Biochemist: The target is KhpA, a bacterial RNA-binding protein. Its sequence is: MLREFLEASVRALVDDHEAIHIEEERNGSLLRYRIRVADADRGRVIGKNGRIINALRTVGQAVGSKNRVRVQILVITEEAQPAAAETESEA

The starting binder is an antibody Fv: VH: QVQLVQSGAEVKKPGASVKVSCKASGYIFTASVVEWVRQAPRQGLEWMGEIYPVSGETRLNQKFKDRVTMTRDTSTSTVYMELSSLRSEDTAVYYCARDDLVILITYWGQGTLVTVSS VL: DIVMTQTPLSLSVTPGQPASISCRSSQSLGKSKADFSLYWYLHKPGQPPQLLIYEVSNRASGVPDRFSGSGSGTDFTLKISRVEAEDVGVYYCMQFYELPNTFGGGTKVEIK

Here is the predicted structure of the unmutated complex.
């Protein structure tokens, strides 16, 4: 539910759809989403002064409140995933 | 600039109630969870609960569940914590705090001293 | 409830010397070190608490790099590489892994 909302929202905001990666993790009472996008698209997901990501977080908190979990939504700036880094090294 | 401004100090007798306010500014009020933490004299910090301003739903520390009520007023960007059936051990500084975008319990109000004495 | 145990209860440190504070939780605070729900706060006299470290090892905005956090599972450490006079106060760890959120008992740091 929230995962699909985030995927649709991020897809609508970015140019490189193939680079979109959203990880969902439950850690106790915390439900965490890690959003990965192409570096050129990070600003589109965050928005000026964080306005876009804050709007996504507002929806996430409403859903989390309803489902009795805390929701964190992060935009990841990691240079590469382990698999992506291994591929780049061999190429 | 994020600010959480709390109501002033209060002196109460045992058995009374106290209602502490926390007015938020400098951010979207409904986008962050507001936490309440207290500290009794010569003691550590104790989490009391949290309120989700978007819905008004709360998560309360079971230690206080029958005595604490948390509410909000979205028109004034204010949250409230009310503690009833006060005891001398409820003498403490009461803090409201909010989460940042990705970081929990980042910004704190100035604190409100509640003194319970006969 | 998750019990957070801090040691030592107090430290008296010569300026410029390192300090180390331990925090142990009664159960694991997550699956991997990057995801552990462990926070450090400094409560200076006359001020509200301030966040130092979030999620084990990440410094909050404006926190000097002499502060570092580490740990995993149930054992976590805050280190101050060179203690300065402004570092005086009571340090608390806190878990956000499950409700109720709980704090350690505090470690008072003083300059001798």
């Amino acid at each position: 539910m929230l995962r699909e909302f985030l995927e649709a929202s991020v897809r609508a905001l970015v140019d490189d759809h193939e680079a979109i990666h959203i990880e969902e993790e439950r850690n106790g009472s915390l439900l965490r989403y890690r959003i990965r996008v192409a570096d050129a698209d990070r600003g589109r997901v965050i928005g000026k002064n964080g306005r876009i990501i804050n709007a996504l977080r507002t929806v996430g908190q409403a859903v989390g409140s309803k489902n009795r979990v805390r929701v964190q939504i992060l935009v990841i700036t990691e240079e590469a995933q382990p698999a992506a880094a291994e591929t780049e090294s061999e190429a | 600039q994020v600010q959480l401004v709390q109501s002033g100090a209060e002196v109460k007798k045992p058995g009374a109630s106290v209602k502490v306010s926390c007015k938020a500014s400098g951010y979207i009020f409904t986008a962050s969870v507001v936490e309440w933490v207290r500290q009794a004299p010569r003691q550590g910090l104790e989490w009391m609960g949290e309120i989700y301003p978007v819905s008004g739903e709360t998560r309360l520390n079971q230690k206080f569940k029958d005595r604490v009520t948390m509410t909000r007023d979205t028109s004034t960007s204010t949250v409230y914590m009310e503690l009833s059936s006060l005891r001398s051990e409820d003498t403490a500084v009461y803090y409201c705090a909010r989460d940042d975008l990705v970081i929990l319990i980042t910004y704190w109000g100035q604190g409100t001293l509640v003194t319970v004495s006969s | 409830d998750i019990v957070m145990t801090q040691t030592p209860l107090s430290l008296s440190v010569t300026p410029g010397q390192p300090a180390s504070i331990s925090c142990r939780s009664s159960q694991s605070l997550g699956k991997s070190k990057a995801d552990f729900s462990l926070y450090w706060y400094l409560h200076k006299p006359g001020q509200p608490p301030q966040l130092l470290i979030y999620e084990v090892s990440n410094r909050a905005s404006g926190v000097p790099d002499r502060f570092s956090g580490s740990g995993s599972g149930t054992d976590f450490t805050l280190k101050i590489s060179r203690v300065e006079a402004e570092d005086v106060g009571v340090y608390y760890c806190m878990q956000f892994y499950e409700l109720p959120n709980t704090f350690g008992g505090g470690t008072k740091v003083e300059i001798k």

Where does it sit?

Structural biologist: Against a helix and the neighbouring strands and loops. All structures and binding outcomes here are computed, and none has been measured. Numbering runs sequentially along each chain, without an antibody scheme.

Biochemist: Heavy Thr30 in CDR-H1 grazes target Thr58 and Gln61. Is Thr30Ile a stronger or weaker binder than the start?

Structural biologist: Neither; predicted binding is equivalent. Isoleucine finds no steady contact, so its hydrophobic surface seems to go unused. The start remains our template, the best design so far.

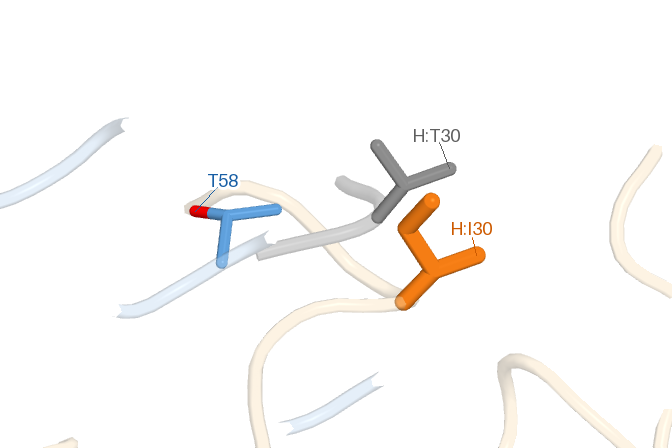
Heavy Thr30Ile is shown near target Thr58, with the old side chain gray, the new one orange and the target blue. Throughout, dashed lines are the polar contacts of just the one model drawn; the text counts only contacts that most of the models share.

Biochemist: Heavy Glu57 in CDR-H2 hydrogen-bonds to target Ser65, and heavy Leu101 in CDR-H3 rests against target Arg57. Does Glu57Asp with Leu101Gln make a stronger partner?

Structural biologist: Yes, a stronger one is predicted, and both enter the template. The shorter aspartate keeps its bond and nestles against Ser65. Glutamine retains the Arg57 contact and adds hydrogen bonds to target Gln72 and the Ile73 backbone. That strand plausibly welcomes polar partners, though the two effects aren't separated.

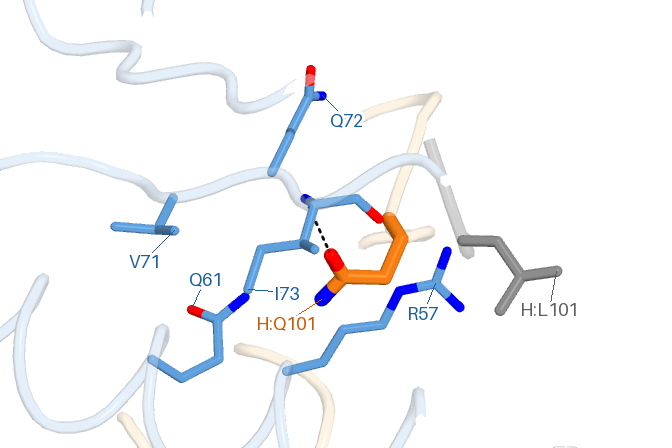
Heavy Leu101Gln is shown near target Arg57, Gln72 and Ile73, with the old binder overlaid on the new pose.

Biochemist: Heavy Leu104 lies against target Arg70, while light Glu98 in CDR-L3 brushes target Ser29. With Leu104Gln and Glu98Gln, would the complex be more or less stable?

Structural biologist: About equally stable, as modelled, so the template stays. Both glutamines make only glancing contacts, suggesting that leucine's packing is dispensable here.

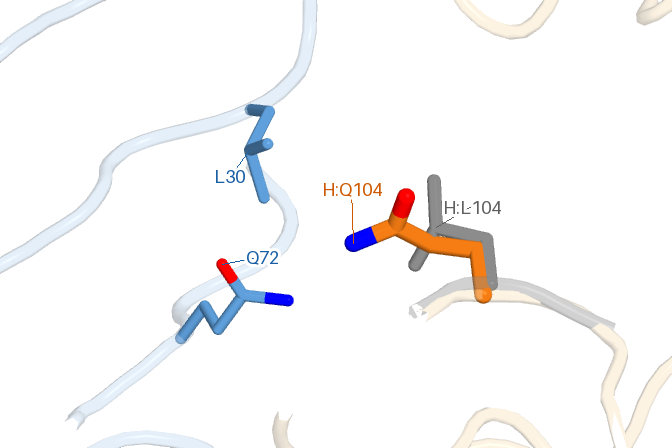
Heavy Leu104Gln is shown near target Leu30 and Gln72, with the old binder overlaid on the new pose.

Biochemist: Heavy Gln101 engages target Arg57, Gln72 and Ile73, and light Phe96 leans on target Arg70. What is the effect of Gln101Thr with Phe96Asp?

Structural biologist: Strongly negative, by prediction. No reliable pose emerges, so new contacts can't be read. Replacing an interface ring with a charge could be costly, but so could shortening the glutamine.

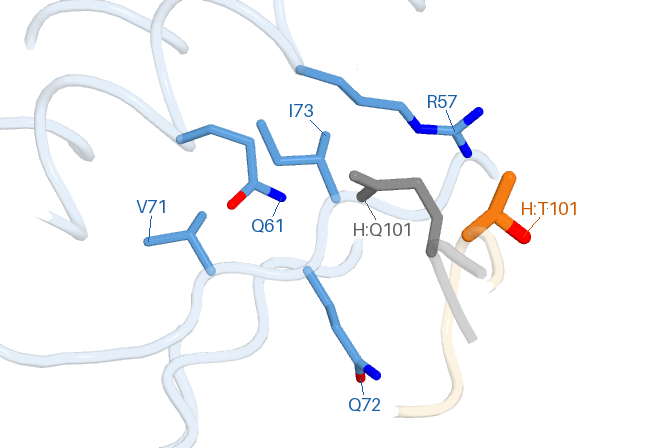
Heavy Gln101Thr is shown near target Arg57, Gln72 and Ile73, with the candidate overlaid on the earlier pose.

Biochemist: Heavy Asp57 bonds to target Ser65, and heavy Gln101 to that same strand. Does Asp57Glu with Gln101Pro reduce the hold?

Structural biologist: No, the predicted hold is about the same, and the template stays. Glutamate still touches Ser65. Proline keeps the target Arg57 contact and a backbone bond to Gln72, but loses the bond to Ile73, which therefore seems optional.

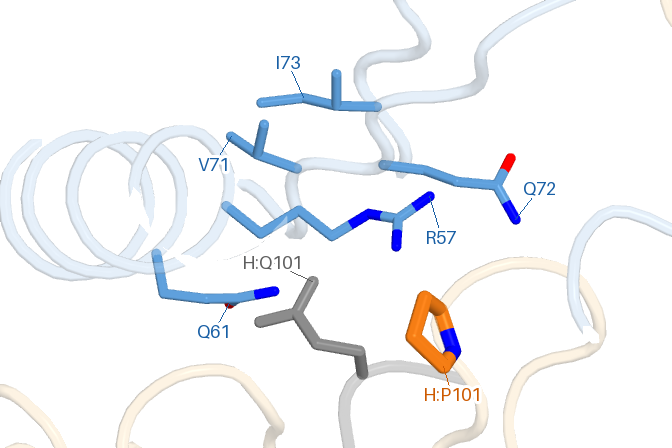
Heavy Gln101Pro is shown near target Arg57, Gln72 and Ile73.

Biochemist: Heavy Val33 now only skims target Gln61. Light Tyr97 covers target Asn27 and Gly28 and bonds through its backbone to Ser29. Does Val33Ile with Tyr97Gln strengthen or weaken binding?

Structural biologist: It is predicted to strengthen it, and both are kept. Isoleucine reaches target Arg70, while heavy Tyr52 gains contact with target Gly64 and a bond to the Val69 backbone. Light Gln97 makes little contact and heavy Gln101 loses its bond to target Gln72, so better seating around Arg70 may outweigh those losses.

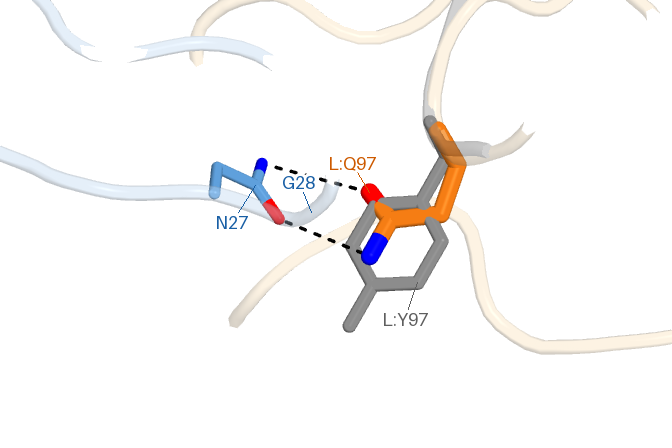
Light Tyr97Gln is shown near target Asn27 and Gly28, with the old binder overlaid on the new pose.

Biochemist: Heavy Asp57 still hydrogen-bonds to target Ser65. Is Asp57Asn alone a stronger or weaker binder than the template?

Structural biologist: A weaker one, as modelled. Asparagine has no lasting contact, the pose shifts, and heavy Thr30 and Ala31 lose their bonds to target Thr58 and Gln61. Since size hardly changes, the carboxylate is probably the better acceptor for the serine hydroxyl.

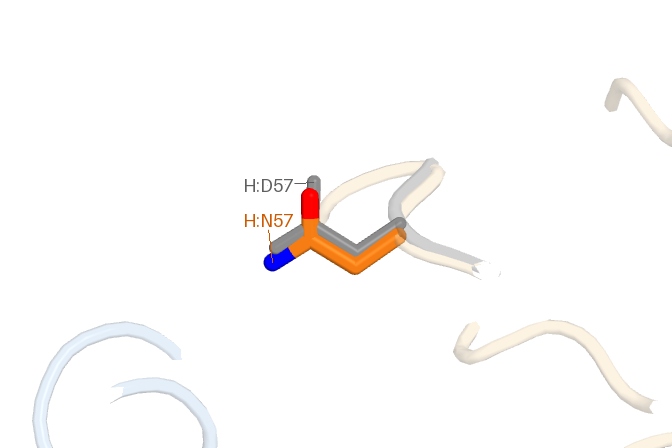
Heavy Asp57Asn is shown with the old binder overlaid on the new pose.

Biochemist: Heavy Ser32 grazes target Gln61, and light Phe96 now sits against target Leu30. Does Ser32Leu with Phe96His make a stronger partner?

Structural biologist: No, a far weaker one is predicted, without a trustworthy pose. Both candidates that make light 96 more polar fare badly, hinting that it needs a hydrophobic ring, but each carries another substitution.

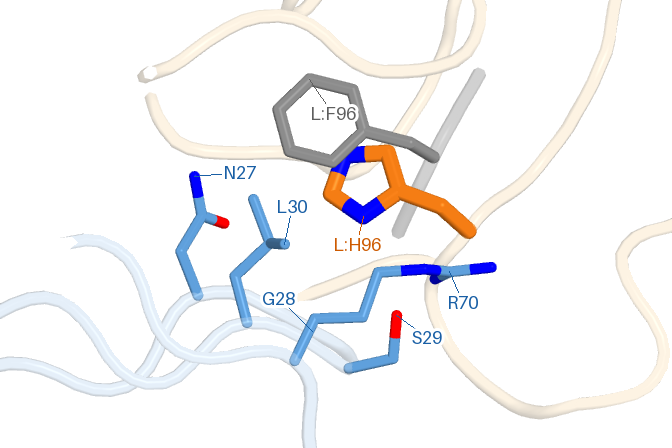
Light Phe96His is shown near target Ser29, Leu30 and Arg70.

Biochemist: Heavy Tyr27 brushes target Glu88, and heavy Ser55 hydrogen-bonds to target Ser65. Would Tyr27Gln with Ser55Phe make the complex more or less stable?

Structural biologist: Less stable, by prediction. Glutamine has no steady partner, and phenylalanine trades the hydrogen bond for contact with target Ala62. The pose shifts and CDR-H1 loses several helix contacts, perhaps because the ring needs more room.

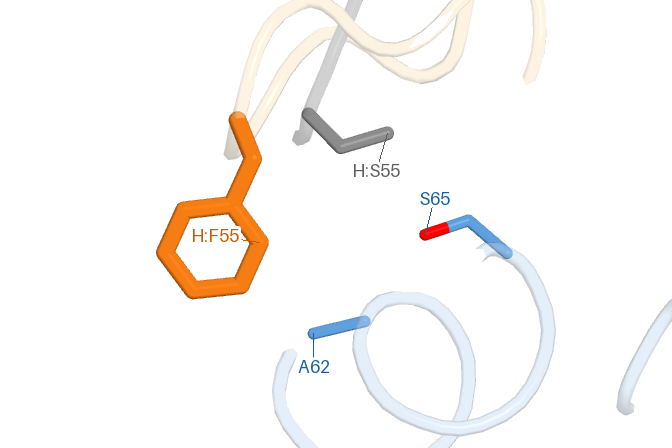
Heavy Ser55Phe is shown near target Ala62 and Ser65.

Biochemist: Heavy Thr30 hydrogen-bonds to target Thr58, while light Ala34 in CDR-L1 has no steady contact. What is the effect of Thr30Leu with Ala34Arg?

Structural biologist: Positive, as computed, and both join the template. Leucine settles against Thr58, and arginine forms a salt bridge with target Glu25. Pairing with that acidic strand residue may help, as may the helix packing; neither is isolated.

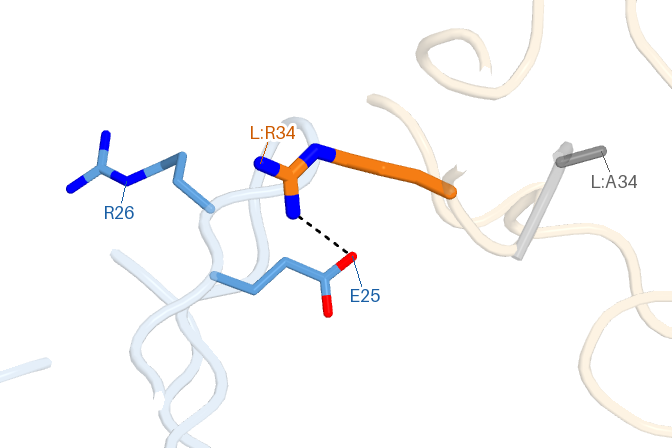
Light Ala34Arg is shown near target Glu25 and Arg26, with the old binder overlaid on the new pose.

Biochemist: Heavy Ala31 bonds through its backbone to target Gln61, and heavy Glu50 forms a salt bridge with target Arg70. Does Ala31Ser with Glu50Trp reduce the hold?

Structural biologist: Yes, the predicted hold is reduced. In a shifted pose, serine just reaches target Thr58, while tryptophan spreads over target Ser65 and Arg68 through Arg70. That broad contact may be a poor exchange for a charge pair.

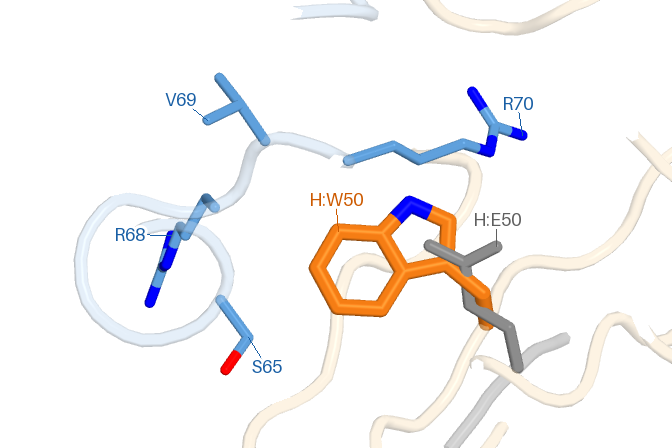
Heavy Glu50Trp is shown near target Ser65, Arg68, Val69 and Arg70.

Biochemist: Heavy Ser55 bonds to target Ser65, and heavy Asp99 lightly touches target Arg70. Does Ser55Arg with Asp99Ala strengthen or weaken binding?

Structural biologist: It is predicted to weaken it greatly. Arginine lies against target Ala62, the new alanine has no partner, and the shifted pose breaks heavy Glu35's salt bridge with Arg70. Bulk at heavy 55 and less negative charge near Arg70 could both contribute.

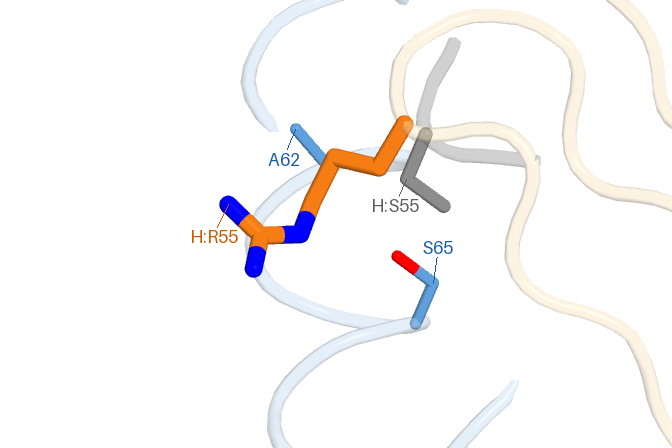
Heavy Ser55Arg is shown near target Ala62 and Ser65.

Biochemist: Heavy Tyr27 now lacks a steady contact, and heavy Asp100 sits near the like charge of target Glu88. Is Tyr27His with Asp100Lys a stronger or weaker binder?

Structural biologist: A far weaker one, by prediction. Lysine meets Glu88 and histidine grazes target Glu90, but heavy Leu30 and Tyr52 lose contacts on and beside the helix. The charge reversal looks helpful locally, so the cost may lie in those distant losses.

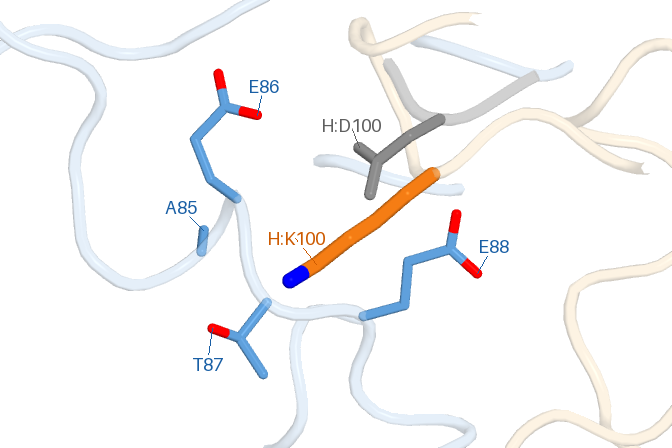
Heavy Asp100Lys is shown near target Ala85 through Glu88.

Biochemist: Heavy Tyr27 is unengaged, while heavy Gln101 touches target Arg57 and bonds to the Ile73 backbone. Does Tyr27Asn with Gln101Glu make a stronger partner?

Structural biologist: No, a weaker one is expected. Asparagine stays unengaged. Glutamate keeps the Arg57 contact without a salt bridge and loses the Ile73 bond, while heavy Ile28 and Leu30 lose their helix packing. Proline also lacks that bond, so the added charge or the heavy 27 change may matter more.

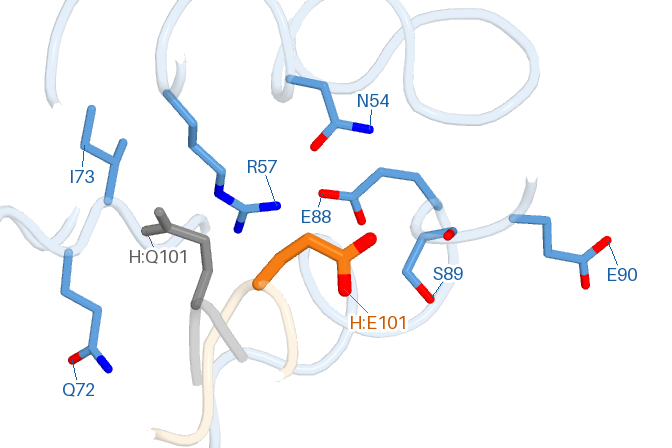
Heavy Gln101Glu is shown near target Arg57, Gln72, Ile73 and Glu88.

Biochemist: Heavy Ala31 has its backbone bond to target Gln61, and light Asn101 hydrogen-bonds to target Arg70. Would Ala31Tyr with Asn101Tyr make the complex more or less stable?

Structural biologist: Far less stable, as modelled. Heavy Tyr31 keeps its bond and reaches target Asn54, but light Tyr101 only skims Arg70. The pose shifts and other helix contacts go, suggesting that one or both rings fit poorly.

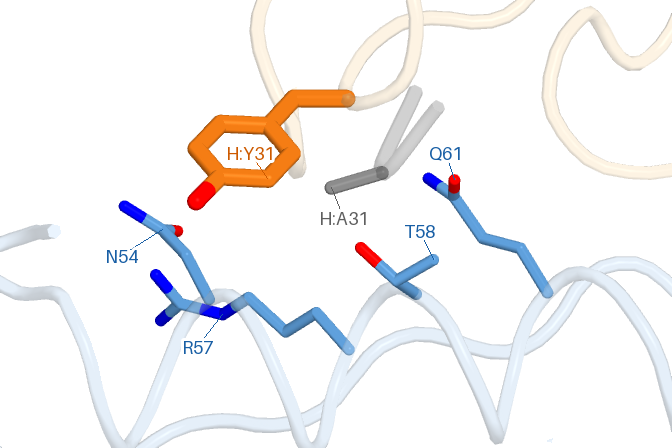
Heavy Ala31Tyr is shown near target Asn54, Arg57, Thr58 and Gln61.

Biochemist: Heavy Val102 makes only faint contact with target Gln72, Leu74, Pro82 and Glu88. Does Val102Pro reduce the hold?

Structural biologist: No, the predicted hold becomes firmer, and proline enters the template. It rests on Leu74, and its backbone bonds to target Arg32 and Gln72. The gain belongs to this single substitution, probably because the ring holds CDR-H3 in a shape that suits the strands.

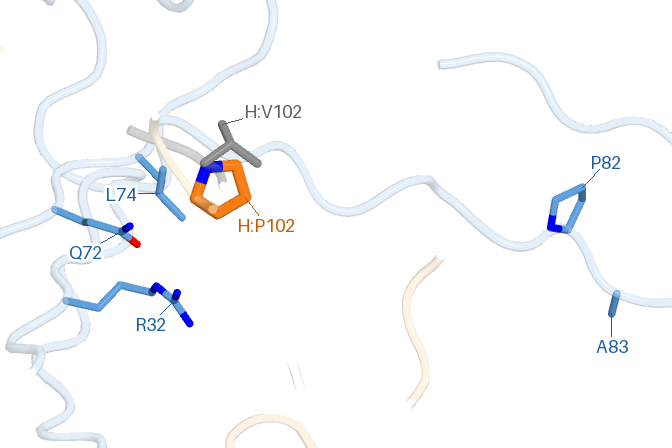
Heavy Val102Pro is shown near target Arg32, Gln72 and Leu74.

Biochemist: Light Gln97 shares a backbone-to-backbone bond with target Ser29. Does Gln97Tyr strengthen or weaken binding?

Structural biologist: Neither; predicted binding stays about the same, so glutamine remains. Tyrosine keeps that bond and covers target Asn27 and Gly28, and heavy Asp99 gains a salt bridge with target Arg70. The contacts don't explain the tie, but it hints that heavy Val33Ile drives the earlier paired gain.

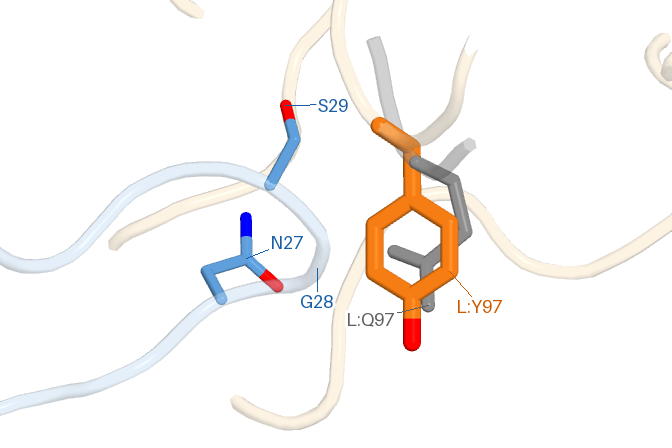
Light Gln97Tyr is shown near target Asn27, Gly28 and Ser29.

Biochemist: Heavy Tyr52 lies over target Gly64 and Ser65 and bonds to the Val69 backbone. What is the effect of Tyr52Asn?

Structural biologist: Strongly negative, by prediction. Asparagine merely brushes target Gln61 and Ala62. It is probably too short to supply either the ring's flat packing or the hydrogen bond beyond it.

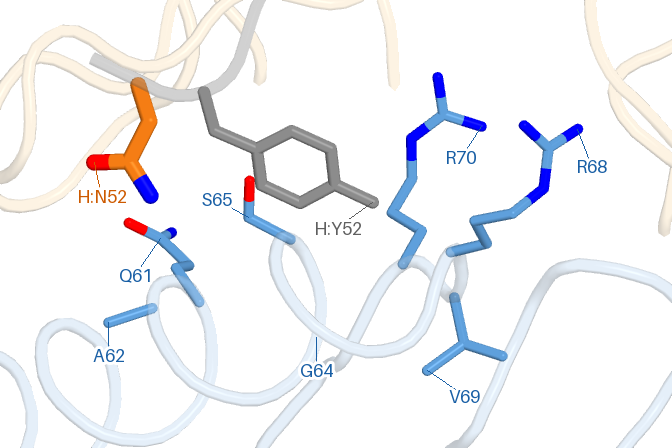
Heavy Tyr52Asn is shown near target Gln61, Ala62, Gly64, Ser65 and Val69.

Biochemist: Which candidate is best overall?

Structural biologist: The one carrying heavy Thr30Leu, Val33Ile, Glu57Asp, Leu101Gln and Val102Pro, with light Ala34Arg and Tyr97Gln. It is predicted to bind far better than the start: VH: QVQLVQSGAEVKKPGASVKVSCKASGYIFLASIVEWVRQAPRQGLEWMGEIYPVSGDTRLNQKFKDRVTMTRDTSTSTVYMELSSLRSEDTAVYYCARDDQPILITYWGQGTLVTVSS VL: DIVMTQTPLSLSVTPGQPASISCRSSQSLGKSKRDFSLYWYLHKPGQPPQLLIYEVSNRASGVPDRFSGSGSGTDFTLKISRVEAEDVGVYYCMQFQELPNTFGGGTKVEIK

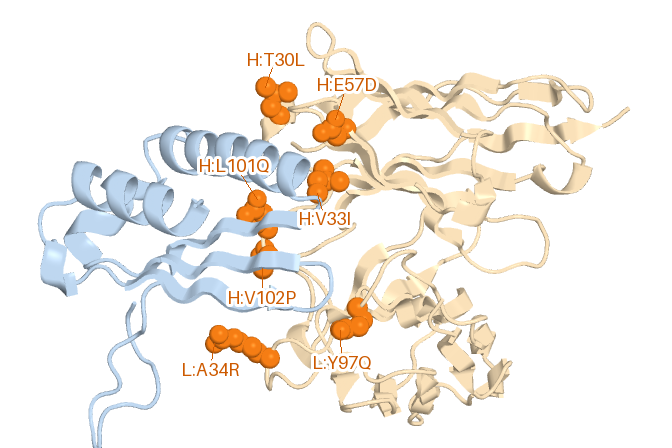
The final complex is shown with the target pale blue, the binder pale orange and side chains that differ from the start as orange spheres.

Biochemist: What does this target want from a binder?

Structural biologist: The predictions most clearly favor three residues, each supported by a single substitution: aromatic heavy Tyr52 over the helix end, acidic heavy Asp57 beside target Ser65, and rigid heavy Pro102 against the strands.

On less direct evidence, they favor surrounding target Arg70 with acidic heavy Glu35 and Glu50, polar light Asn101 and hydrophobic heavy Ile33. They also favor heavy Leu30 on the helix, light Phe96 on target Leu30, light Arg34 beside target Glu23 and Glu25, and uncharged glutamine or proline at heavy 101. Heavy 104 and light 97 and 98 appear more tolerant.

They argue against bulk at heavy 55, large rings replacing Arg70's polar partners, and polar residues at light 96, though these warnings all come from paired substitutions. Added contacts are disfavored when they come at the cost of the binder's seating on the helix.